# Mutations in a minibinder against a YwqK family antitoxin

The target was a toxin-antitoxin system YwqK family antitoxin from Flavobacteriales.

Target sequence: MSIFSYNSNHKIITALLVVGWAVFHFVGNKDAERTFENGQVRSRGGTLNAKNHGLWIWYHTNGTKKMQGRFENGKRQGVWTSWNSKGIKILECTYIDDRLEGEYITWDNSGERQKTVVYKNDKEIH

Starting binder sequence: SPVEKFLEFLIKYYKKRLKEVKKEIKDNKNSADEEFIKALKEEKKRLKILIKIIKAVLAWLRSD

A model of the two together, with the target as the first chain:
Amino acid sequence: MSIFSYNSNHKIITALLVVGWAVFHFVGNKDAERTFENGQVRSRGGTLNAKNHGLWIWYHTNGTKKMQGRFENGKRQGVWTSWNSKGIKILECTYIDDRLEGEYITWDNSGERQKTVVYKNDKEIH
Amino acid sequence: SPVEKFLEFLIKYYKKRLKEVKKEIKDNKNSADEEFIKALKEEKKRLKILIKIIKAVLAWLRSD
């Protein structure tokens, strides 16, 4: 086997190892979880102590917002909103420590109000 | 070669990601959520470095 053949294979293996390391080091597994197969951003947000924290935004495949809200210590807090792919709000609700509280409002895909349900401590009330 | 084409694909993929991050920073320049903006800026920095590394490896593969 010629030395040129060995050196060519060595360069290929080294390139794959260096690039693999760089992808893992600089972006890790979170990038793969946050993108669609077509490369569009699926979600964006931060973590604190390995738990979701702060503002999080999810996207439709066409790049418009799908859902957004805040986490504190991995638990949903405050107003959470969802939109259809045309940018029309279709859901709005409030969480306190991952528990539904207050109005849970839905709209249809044309923007007409569909339903309002009231929650207290994650339980539907009248 | 297949490896070179794969590295070219990765460069295009991460350049697209970088453009999306830059747009998100611009769209949120007036946001009160400073931690979100900081996270976006850190992601931008990591993506720039990653793209430079992949380009350097591709150039090294093509050299004799």
């Amino acid at each position: 086997m010629s030395i040129f053949s060995y050196n060519s294979n060595h360069k290929i293996i080294t390139a794959l190892l260096v690039v693999g390391w760089a992808v893992f080091h600089f972006v890790g597994n979170k990038d793969a979880e946050r993108t669609f197969e077509n490369g569009q951003v699926r979600s964006r947000g931060g973590t604190l102590n390995a738990k979701n924290h702060g503002l999080w935004i999810w996207y439709h495949t066409n790049g418009t917002k799908k859902m957004q809200g805040r986490f504190e210590n991995g638990k949903r807090q405050g107003v959470w909103t969802s939109w259809n792919s045309k940018g029309i709000k279709i859901l709005e609700c409030t969480y306190i420590d991952d528990r539904l509280e207050g109005e849970y409002i839905t709209w249809d895909n044309s923007g007409e109000r569909q339903k309002t349900v009231v929650y207290k401590n994650d339980k539907e009330i009248h | 070669s297949p490896v070179e084409k794969f590295l070219e694909f990765l460069i295009k993929y991460y350049k697209k990601r970088l453009k999306e991050v830059k747009k998100e920073i611009k769209d949120n320049k007036n946001s009160a959520d400073e931690e979100f903006i900081k996270a976006l800026k850190e992601e931008k920095k990591r993506l720039k470095i990653l793209i430079k590394i992949i380009k350097a490896v591709l150039a090294w593969l093509r050299s004799d």

All structures and outcomes described here were predicted by computation, not measured by experiment.

## Trial 1: p.Val3Thr, p.Leu7Phe, p.Asn30Phe, p.Phe36Tyr

When introduced into the starting binder, p.Val3Thr, p.Leu7Phe, p.Asn30Phe and p.Phe36Tyr improved predicted binding. In binder helix 1, Thr3 settled against target Ile12 and Leu16, and Phe7 extended its predecessor's contact with target Val19 to Ala15 and Leu16. Two previously unengaged binder positions joined the interface: loop residue Phe30 met target Phe71 and Arg76, and Tyr36 in helix 2 met target Ala32, Glu33, Arg34 and Arg42. Greater surface burial probably helped, although the pose shifted and no mutation was isolated. This design became the incumbent.

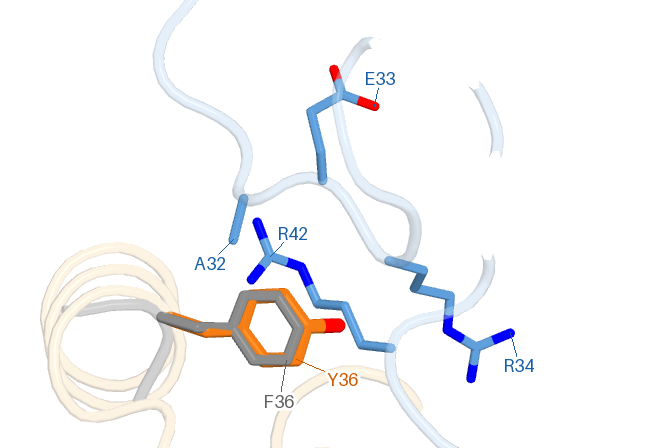
Mutation p.Phe36Tyr with target Ala32, Glu33, Arg34 and Arg42, the old binder overlaid on the new pose (old side chain gray, new orange, target blue). Only one of the repeated predictions is pictured each time, with dashes for its possible hydrogen bonds; only those that persist from model to model count as bonds in the text.

## Trial 2: p.Asp27Met, p.Ala39Glu, p.Ile49Leu, p.Ile53Tyr

Our calculations indicated that p.Asp27Met, p.Ala39Glu, p.Ile49Leu and p.Ile53Tyr disfavored complex formation relative to the incumbent. Binder Glu39 gained a salt bridge to target Arg42, and Leu49 stayed against target Phe26. However, binder Met27 gave up target Trp56, and the bulkier Tyr53 lost target Ala22. These losses may have outweighed the new charge pair, and the set was discarded.

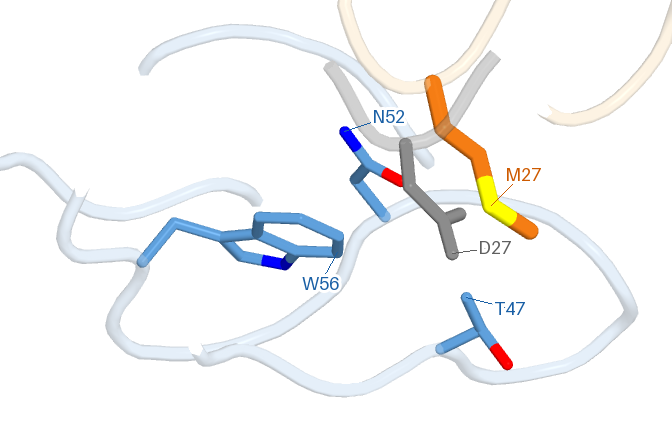
Mutation p.Asp27Met with target Thr47, Asn52 and Trp56.

## Trial 3: p.Ala32Pro, p.Ile49Thr

The predicted affinity conferred by p.Ala32Pro and p.Ile49Thr far exceeded that of the incumbent. In the binder loop, Pro32 kept the backbone hydrogen bond to target Lys66 and added contacts with Trp58, Lys66 and Met67 on the target's strands. Neighboring binder Ser31 gained a hydrogen bond to target Trp58 as Asn28 lost its own, while Thr49 remained against target Phe26. Proline restricts the backbone and may have braced the loop, but it was not tested alone. Both mutations were carried forward.

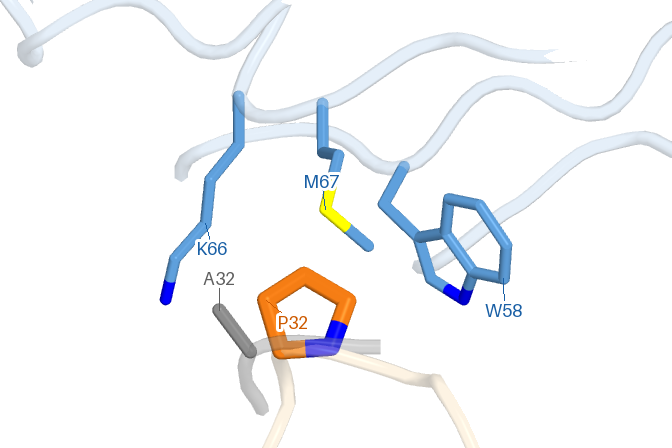
Mutation p.Ala32Pro with target Trp58, Lys66 and Met67.

## Trial 4: p.Lys23Arg, p.Asn28Thr

Introducing p.Lys23Arg and p.Asn28Thr impaired predicted binding. In binder helix 1, Lys23 had grazed target Thr47 and Ala50, and Asn28 had grazed target Trp58. Neither replacement held a stable contact, so even these peripheral positions may have mattered. The incumbent was retained.

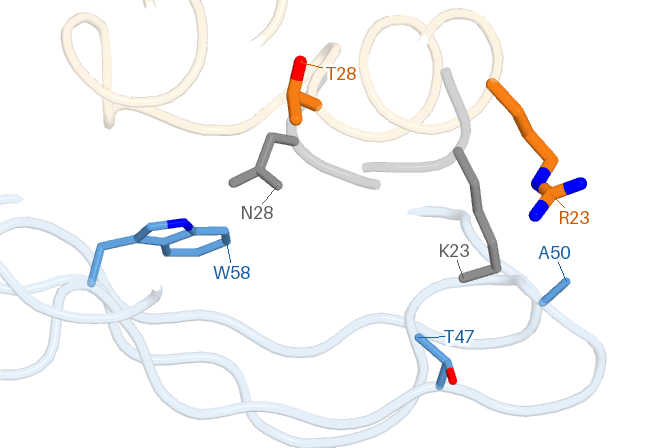
Mutations p.Lys23Arg and p.Asn28Thr with target Thr47, Ala50 and Trp58.

## Trial 5: p.Leu10Ile, p.Asn28Val

In our calculations, p.Leu10Ile and p.Asn28Val strongly disfavored complex formation. Binder Ile10 brushed target Val19 as leucine had, and Val28 lost a marginal contact with target Trp58. These small changes did not explain so large an effect, although both β-branched residues could have strained helix 1. Neither was kept.

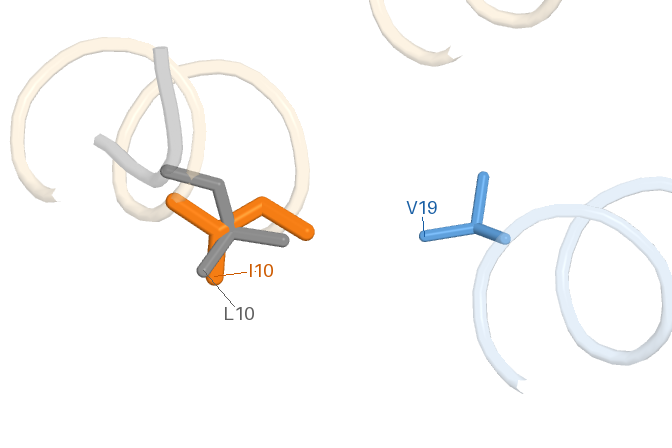
Mutation p.Leu10Ile with target Val19.

## Trial 6: p.Asp27Asn, p.Glu43Gln

With p.Asp27Asn and p.Glu43Gln, predicted affinity exceeded that of the incumbent. Binder Asn27 kept its backbone hydrogen bond to target Asn52 and added one to the backbone of target Ala50. Binder Glu43 had sat close to the like-charged target Asp31, whereas Gln43 hydrogen-bonded to it. Unlike carboxylates, amides can donate hydrogen bonds, which plausibly suited both sites. The pair entered the incumbent.

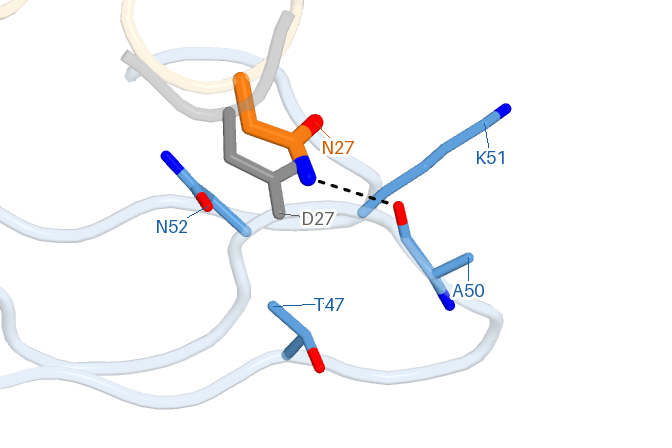
Mutation p.Asp27Asn with target Thr47, Ala50, Lys51 and Asn52.

## Trial 7: p.Ala39Asp, p.Val57Ser

When placed in binder helix 2, p.Ala39Asp and p.Val57Ser weakened predicted binding. Binder Asp39 still met target Ala32. Binder Val57 had nestled among target Ala15, Val18 and Val19, but serine only skimmed the valines. A small polar side chain probably covered this hydrophobic patch poorly. The incumbent stood.

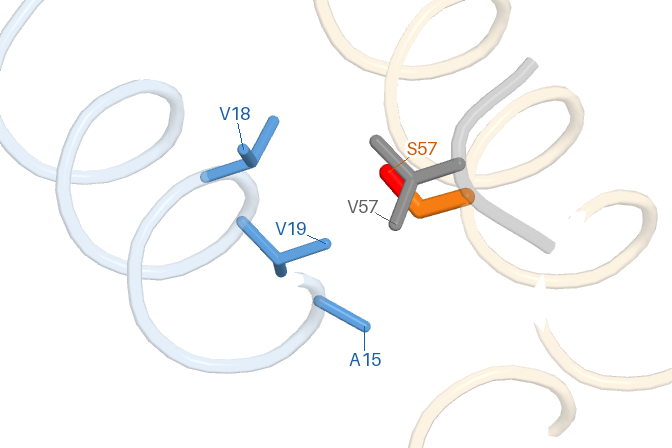
Mutation p.Val57Ser with target Ala15, Val18 and Val19.

## Trial 8: p.Phe7Lys, p.Leu10Val, p.Phe30Leu, p.Glu35Arg

Calculations indicated that p.Phe7Lys, p.Leu10Val, p.Phe30Leu and p.Glu35Arg strongly disfavored the complex. Binder Lys7 abandoned the nonpolar target Ala15, Leu16 and Val19, and Val10 no longer reached Val19. Binder Leu30 kept target Phe71 and Arg76 but lost Asp98, while the charge reversal at binder position 35 removed a salt bridge to target Arg42. Any of these could have contributed, and all were discarded.

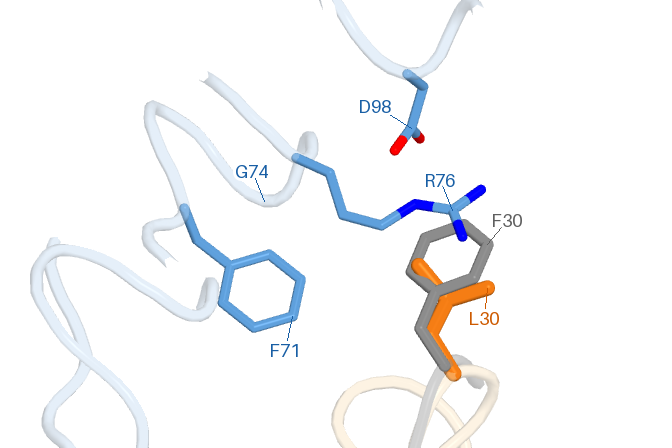
Mutation p.Phe30Leu with target Phe71, Gly74, Arg76 and Asp98.

## Trial 9: p.Asn27Leu, p.Ser31Met, p.Thr49Trp, p.Leu61Trp

The modelled affinity conferred by p.Asn27Leu, p.Ser31Met, p.Thr49Trp and p.Leu61Trp trailed far behind the incumbent's. Binder Leu27 lost the hydrogen bonds to target Ala50 and Asn52, and Met31 parted from target Trp58. Binder Trp49 merely preserved contact with target Phe26, and Trp61 lost target Ala15. Hydrophobic bulk apparently could not replace well-placed polar groups. None was adopted.

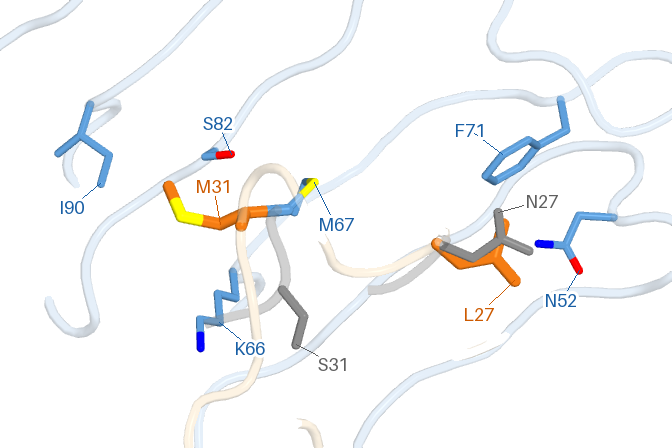
Mutations p.Asn27Leu and p.Ser31Met with target Asn52, Lys66, Met67 and Phe71, the old binder overlaid on the new pose.

## Trial 10: p.Tyr14Phe, p.Leu61Phe

Once introduced, p.Tyr14Phe and p.Leu61Phe impaired predicted binding. Binder Phe14 preserved contact with target Val23 and Val27. Like tryptophan before it, binder Phe61 gained a backbone hydrogen bond to target Lys11 but lost Ala15, and binder Thr3 left target Ile12 and Leu16. An aromatic ring may have fitted this end of helix 2 poorly. The incumbent was unchanged.

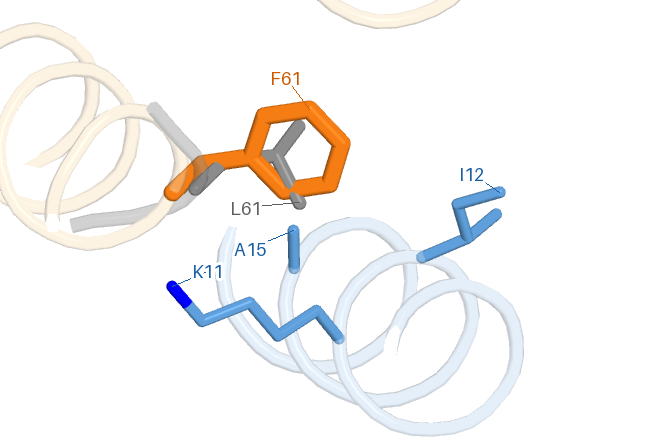
Mutation p.Leu61Phe with target Lys11, Ile12 and Ala15.

## Trial 11: p.Tyr14Phe, p.Leu47Tyr

Our calculations found p.Tyr14Phe and p.Leu47Tyr roughly neutral toward complex formation. Binder Phe14 again lay against target Val23 and Val27, while Tyr47, like leucine, only brushed Val27, now also grazing target Asp31. This pointed to p.Leu61Phe as the likelier liability in the preceding trial. Neither mutation was kept.

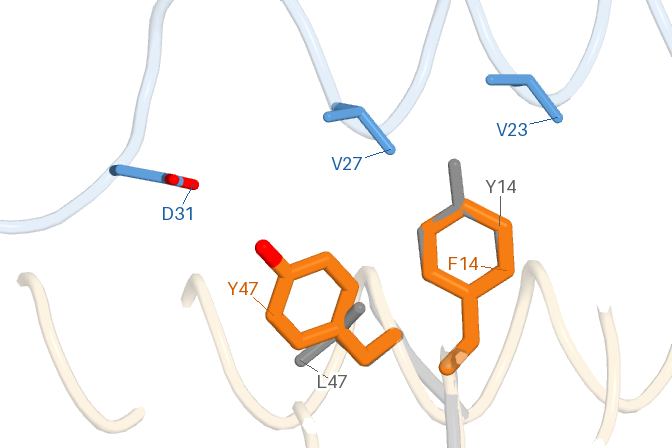
Mutations p.Tyr14Phe and p.Leu47Tyr with target Val23, Val27 and Asp31.

## Trial 12: p.Pro32Asp, p.Glu35Leu

With p.Pro32Asp and p.Glu35Leu, computed affinity fell far below the incumbent's. Binder Asp32 lost proline's contacts with target Trp58, Lys66 and Met67, and Leu35 could not pair with target Arg42. The pose shifted, and the hydrogen bonds of binder Asn27 disappeared. The loop and adjoining helix probably anchored this region together. The pair was rejected.

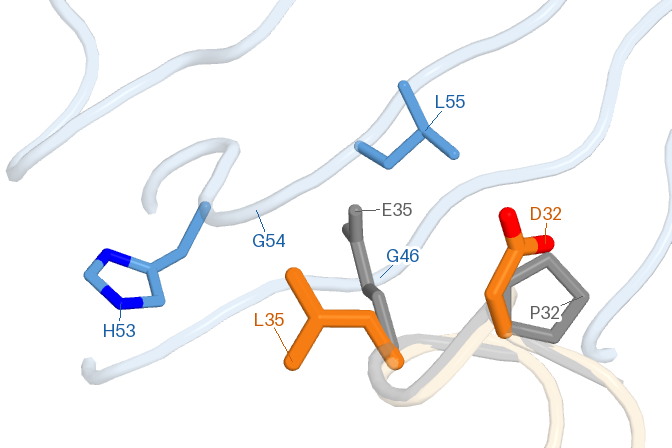
Mutations p.Pro32Asp and p.Glu35Leu with target Gly46, His53, Gly54 and Leu55, the old binder overlaid on the new pose.

## Trial 13: p.Glu35Leu, p.Tyr36Asn, p.Arg46Ala, p.Ile53Leu

When introduced into helix 2, p.Glu35Leu, p.Tyr36Asn, p.Arg46Ala and p.Ile53Leu severely impaired predicted binding. Binder Leu35 again lacked the salt bridge to target Arg42, and the short Asn36 lost all of tyrosine's contacts, including a hydrogen bond to target Arg34. Binder Ala46 lost target Lys30, and Leu53 lost target Phe26. The damage was probably cumulative, and the incumbent remained.

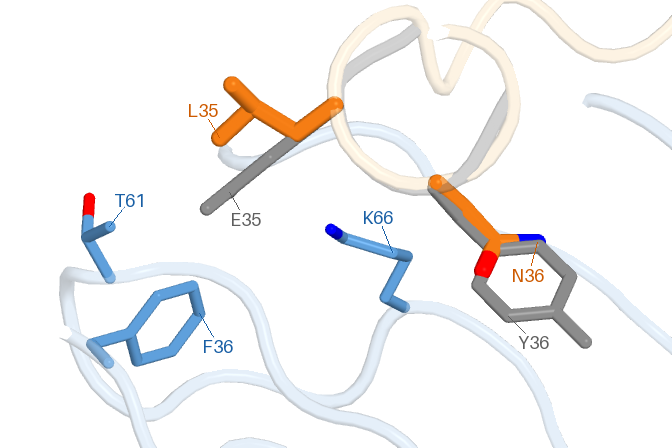
Mutations p.Tyr36Asn and p.Glu35Leu with target Phe36, Thr61 and Lys66, the old binder overlaid on the new pose.

## Trial 14: p.Phe7Gly, p.Phe30Tyr, p.Gln43Glu, p.Arg46Pro

By our calculations, p.Phe7Gly, p.Phe30Tyr, p.Gln43Glu and p.Arg46Pro greatly disfavored complex formation. Binder Tyr30 added a hydrogen bond to target Asp98. However, binder Gly7 vacated target Ala15, Leu16 and Val19, Glu43 restored the like-charge pairing with target Asp31, and Pro46 lost target Lys30. Glycine and proline may also have destabilized the helices, masking any benefit from Tyr30. The set was dropped.

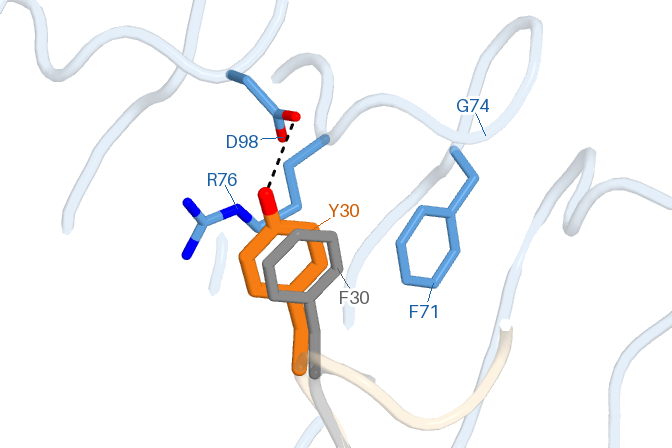
Mutation p.Phe30Tyr with target Phe71, Gly74, Arg76 and Asp98.

## Trial 15: p.Glu34Asp, p.Leu47Tyr

The predicted affinity conferred by p.Glu34Asp and p.Leu47Tyr about equaled the incumbent's. Binder position 34 stayed clear of the target with either acid. Binder Tyr47 leaned more firmly on target Val27, apparently to little advantage. The incumbent was retained.

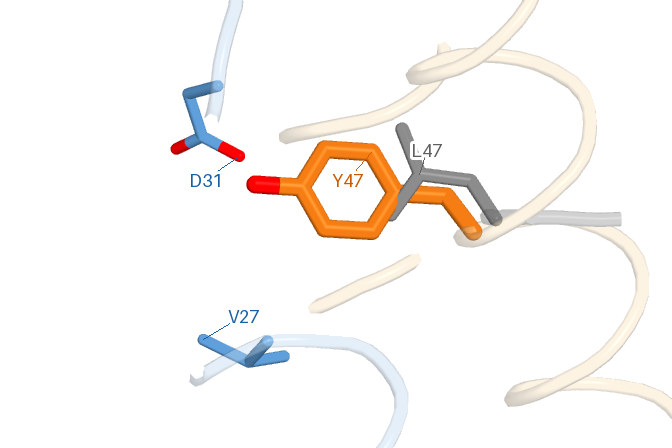
Mutation p.Leu47Tyr with target Val27 and Asp31.

## Trial 16: p.Phe6Leu, p.Glu20Lys

Introducing p.Phe6Leu and p.Glu20Lys had little effect on predicted binding. Neither original binder residue had engaged the target. Leu6 only grazed target Leu16 and Lys20 stayed outside the interface, which probably explained why a charge reversal was tolerated. Neither was carried forward.

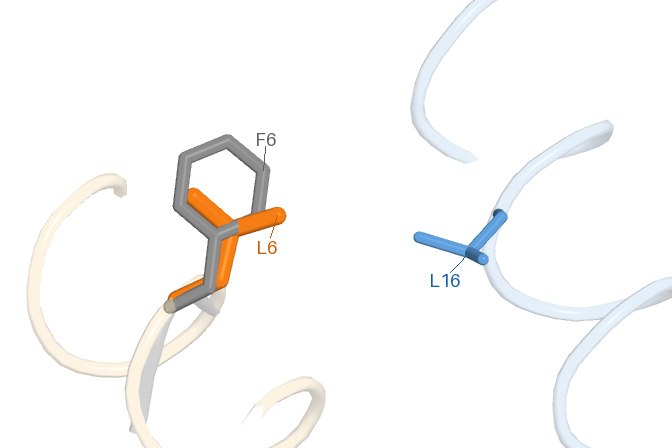
Mutation p.Phe6Leu with target Leu16.

## Trial 17: p.Lys23Gln, p.Leu47Tyr

Calculations indicated that p.Lys23Gln and p.Leu47Tyr were about neutral toward complex formation. Binder Gln23 added a hydrogen bond to the backbone of target Ala50, and Tyr47 formed one with target Asp31, but binder Phe30 lost target Phe71. The gains and loss may have canceled. The incumbent stood.

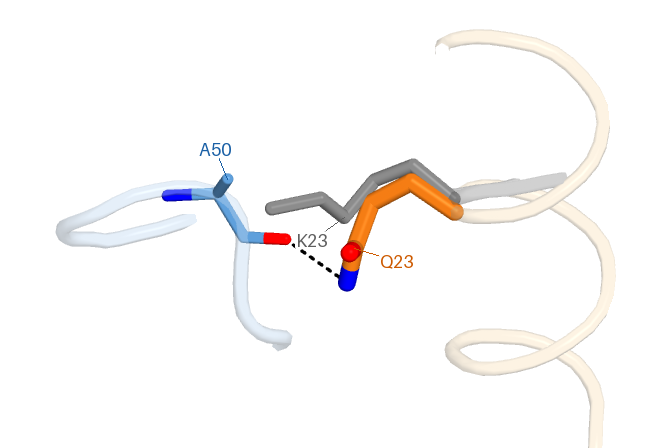
Mutation p.Lys23Gln with target Ala50.

## Trial 18: p.Tyr14Phe, p.Lys23Gln

With p.Tyr14Phe and p.Lys23Gln, expected affinity roughly matched the incumbent's. Binder Gln23 again bonded to target Ala50 as Phe30 left target Phe71. Binder Phe14 kept target Val23 and Val27, suggesting that tyrosine's hydroxyl was dispensable. Neither mutation was adopted.

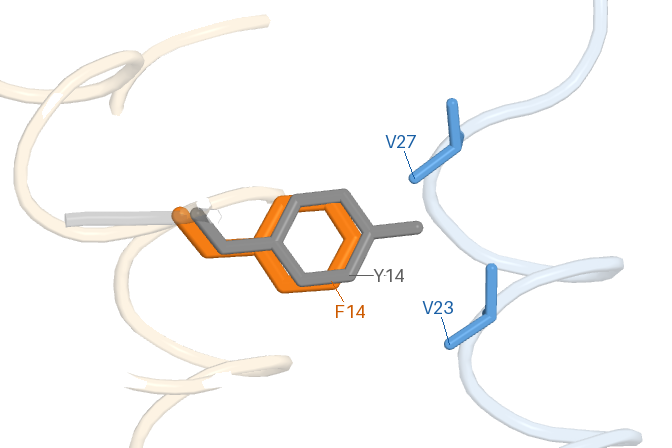
Mutation p.Tyr14Phe with target Val23 and Val27.

## Trial 19: p.Phe7Met, p.Tyr14Ile, p.Glu35Ser, p.Arg46Gln

When introduced together, p.Phe7Met, p.Tyr14Ile, p.Glu35Ser and p.Arg46Gln impaired predicted binding. Binder Met7 lost target Leu16, Ile14 fell short of target Val23 and Val27, and Gln46 lost target Lys30. Binder Ser35 replaced the salt bridge to target Arg42 with a hydrogen bond. Reduced bulk and charge plausibly loosened the interface, and the set was discarded.

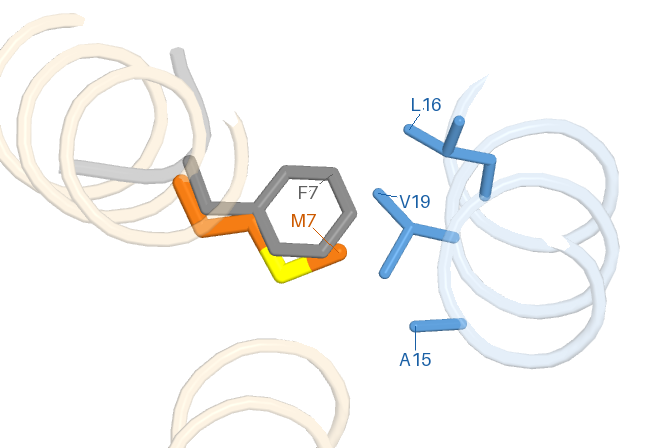
Mutation p.Phe7Met with target Ala15, Leu16 and Val19.

## Final design and target preferences

The best design arose in trial 6 and carried p.Val3Thr, p.Leu7Phe, p.Asp27Asn, p.Asn30Phe, p.Ala32Pro, p.Phe36Tyr, p.Glu43Gln and p.Ile49Thr. Its predicted binding far surpassed that of the starting binder, and its interface was modelled with confidence.

Final binder sequence: SPTEKFFEFLIKYYKKRLKEVKKEIKNNKFSPDEEYIKALKEQKKRLKTLIKIIKAVLAWLRSD

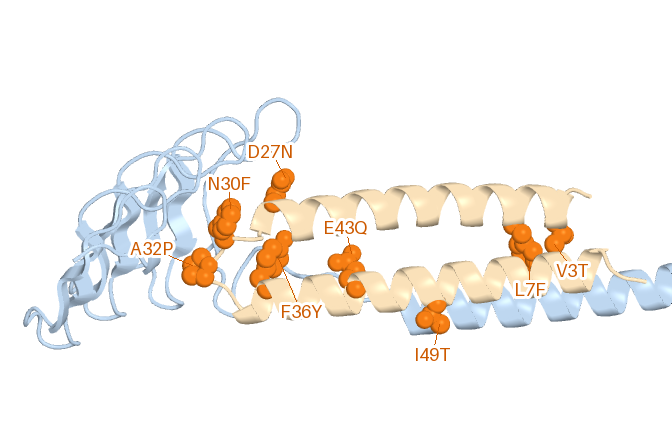
The final complex, with the target pale blue, the binder pale orange and side chains differing from the start as orange spheres.

Because mutations were always combined, preferences at single positions were inferred. Along the target's largely hydrophobic helix, from Lys11 to Val27, the predictions favored aromatic rings at binder positions 7 and 14 and aliphatic side chains at 53, 57 and 61, alongside the unvaried Leu50 and Trp60. Against the target's strands and nearby loops, they favored binder Phe30, a small hydrogen-bonding Ser31 and a rigid Pro32.

At the polar sites, the predictions favored neutral amides at binder positions 27 and 43, facing target Ala50 and Asp31, respectively. They also favored an acid at binder position 35 for target Arg42, tyrosine at 36 beside target Arg34, and arginine at 46 across target Phe26 and Lys30.

The predictions disfavored designs that placed an acid beside target Asp31, exposed the hydrophobic helix or stripped contacts from the binder loop. The same held for nonpolar residues at binder position 27, β-branched residues at 28 and aromatic rings at 61. Additional peripheral contacts from binder positions 23 and 47 brought no clear predicted gain.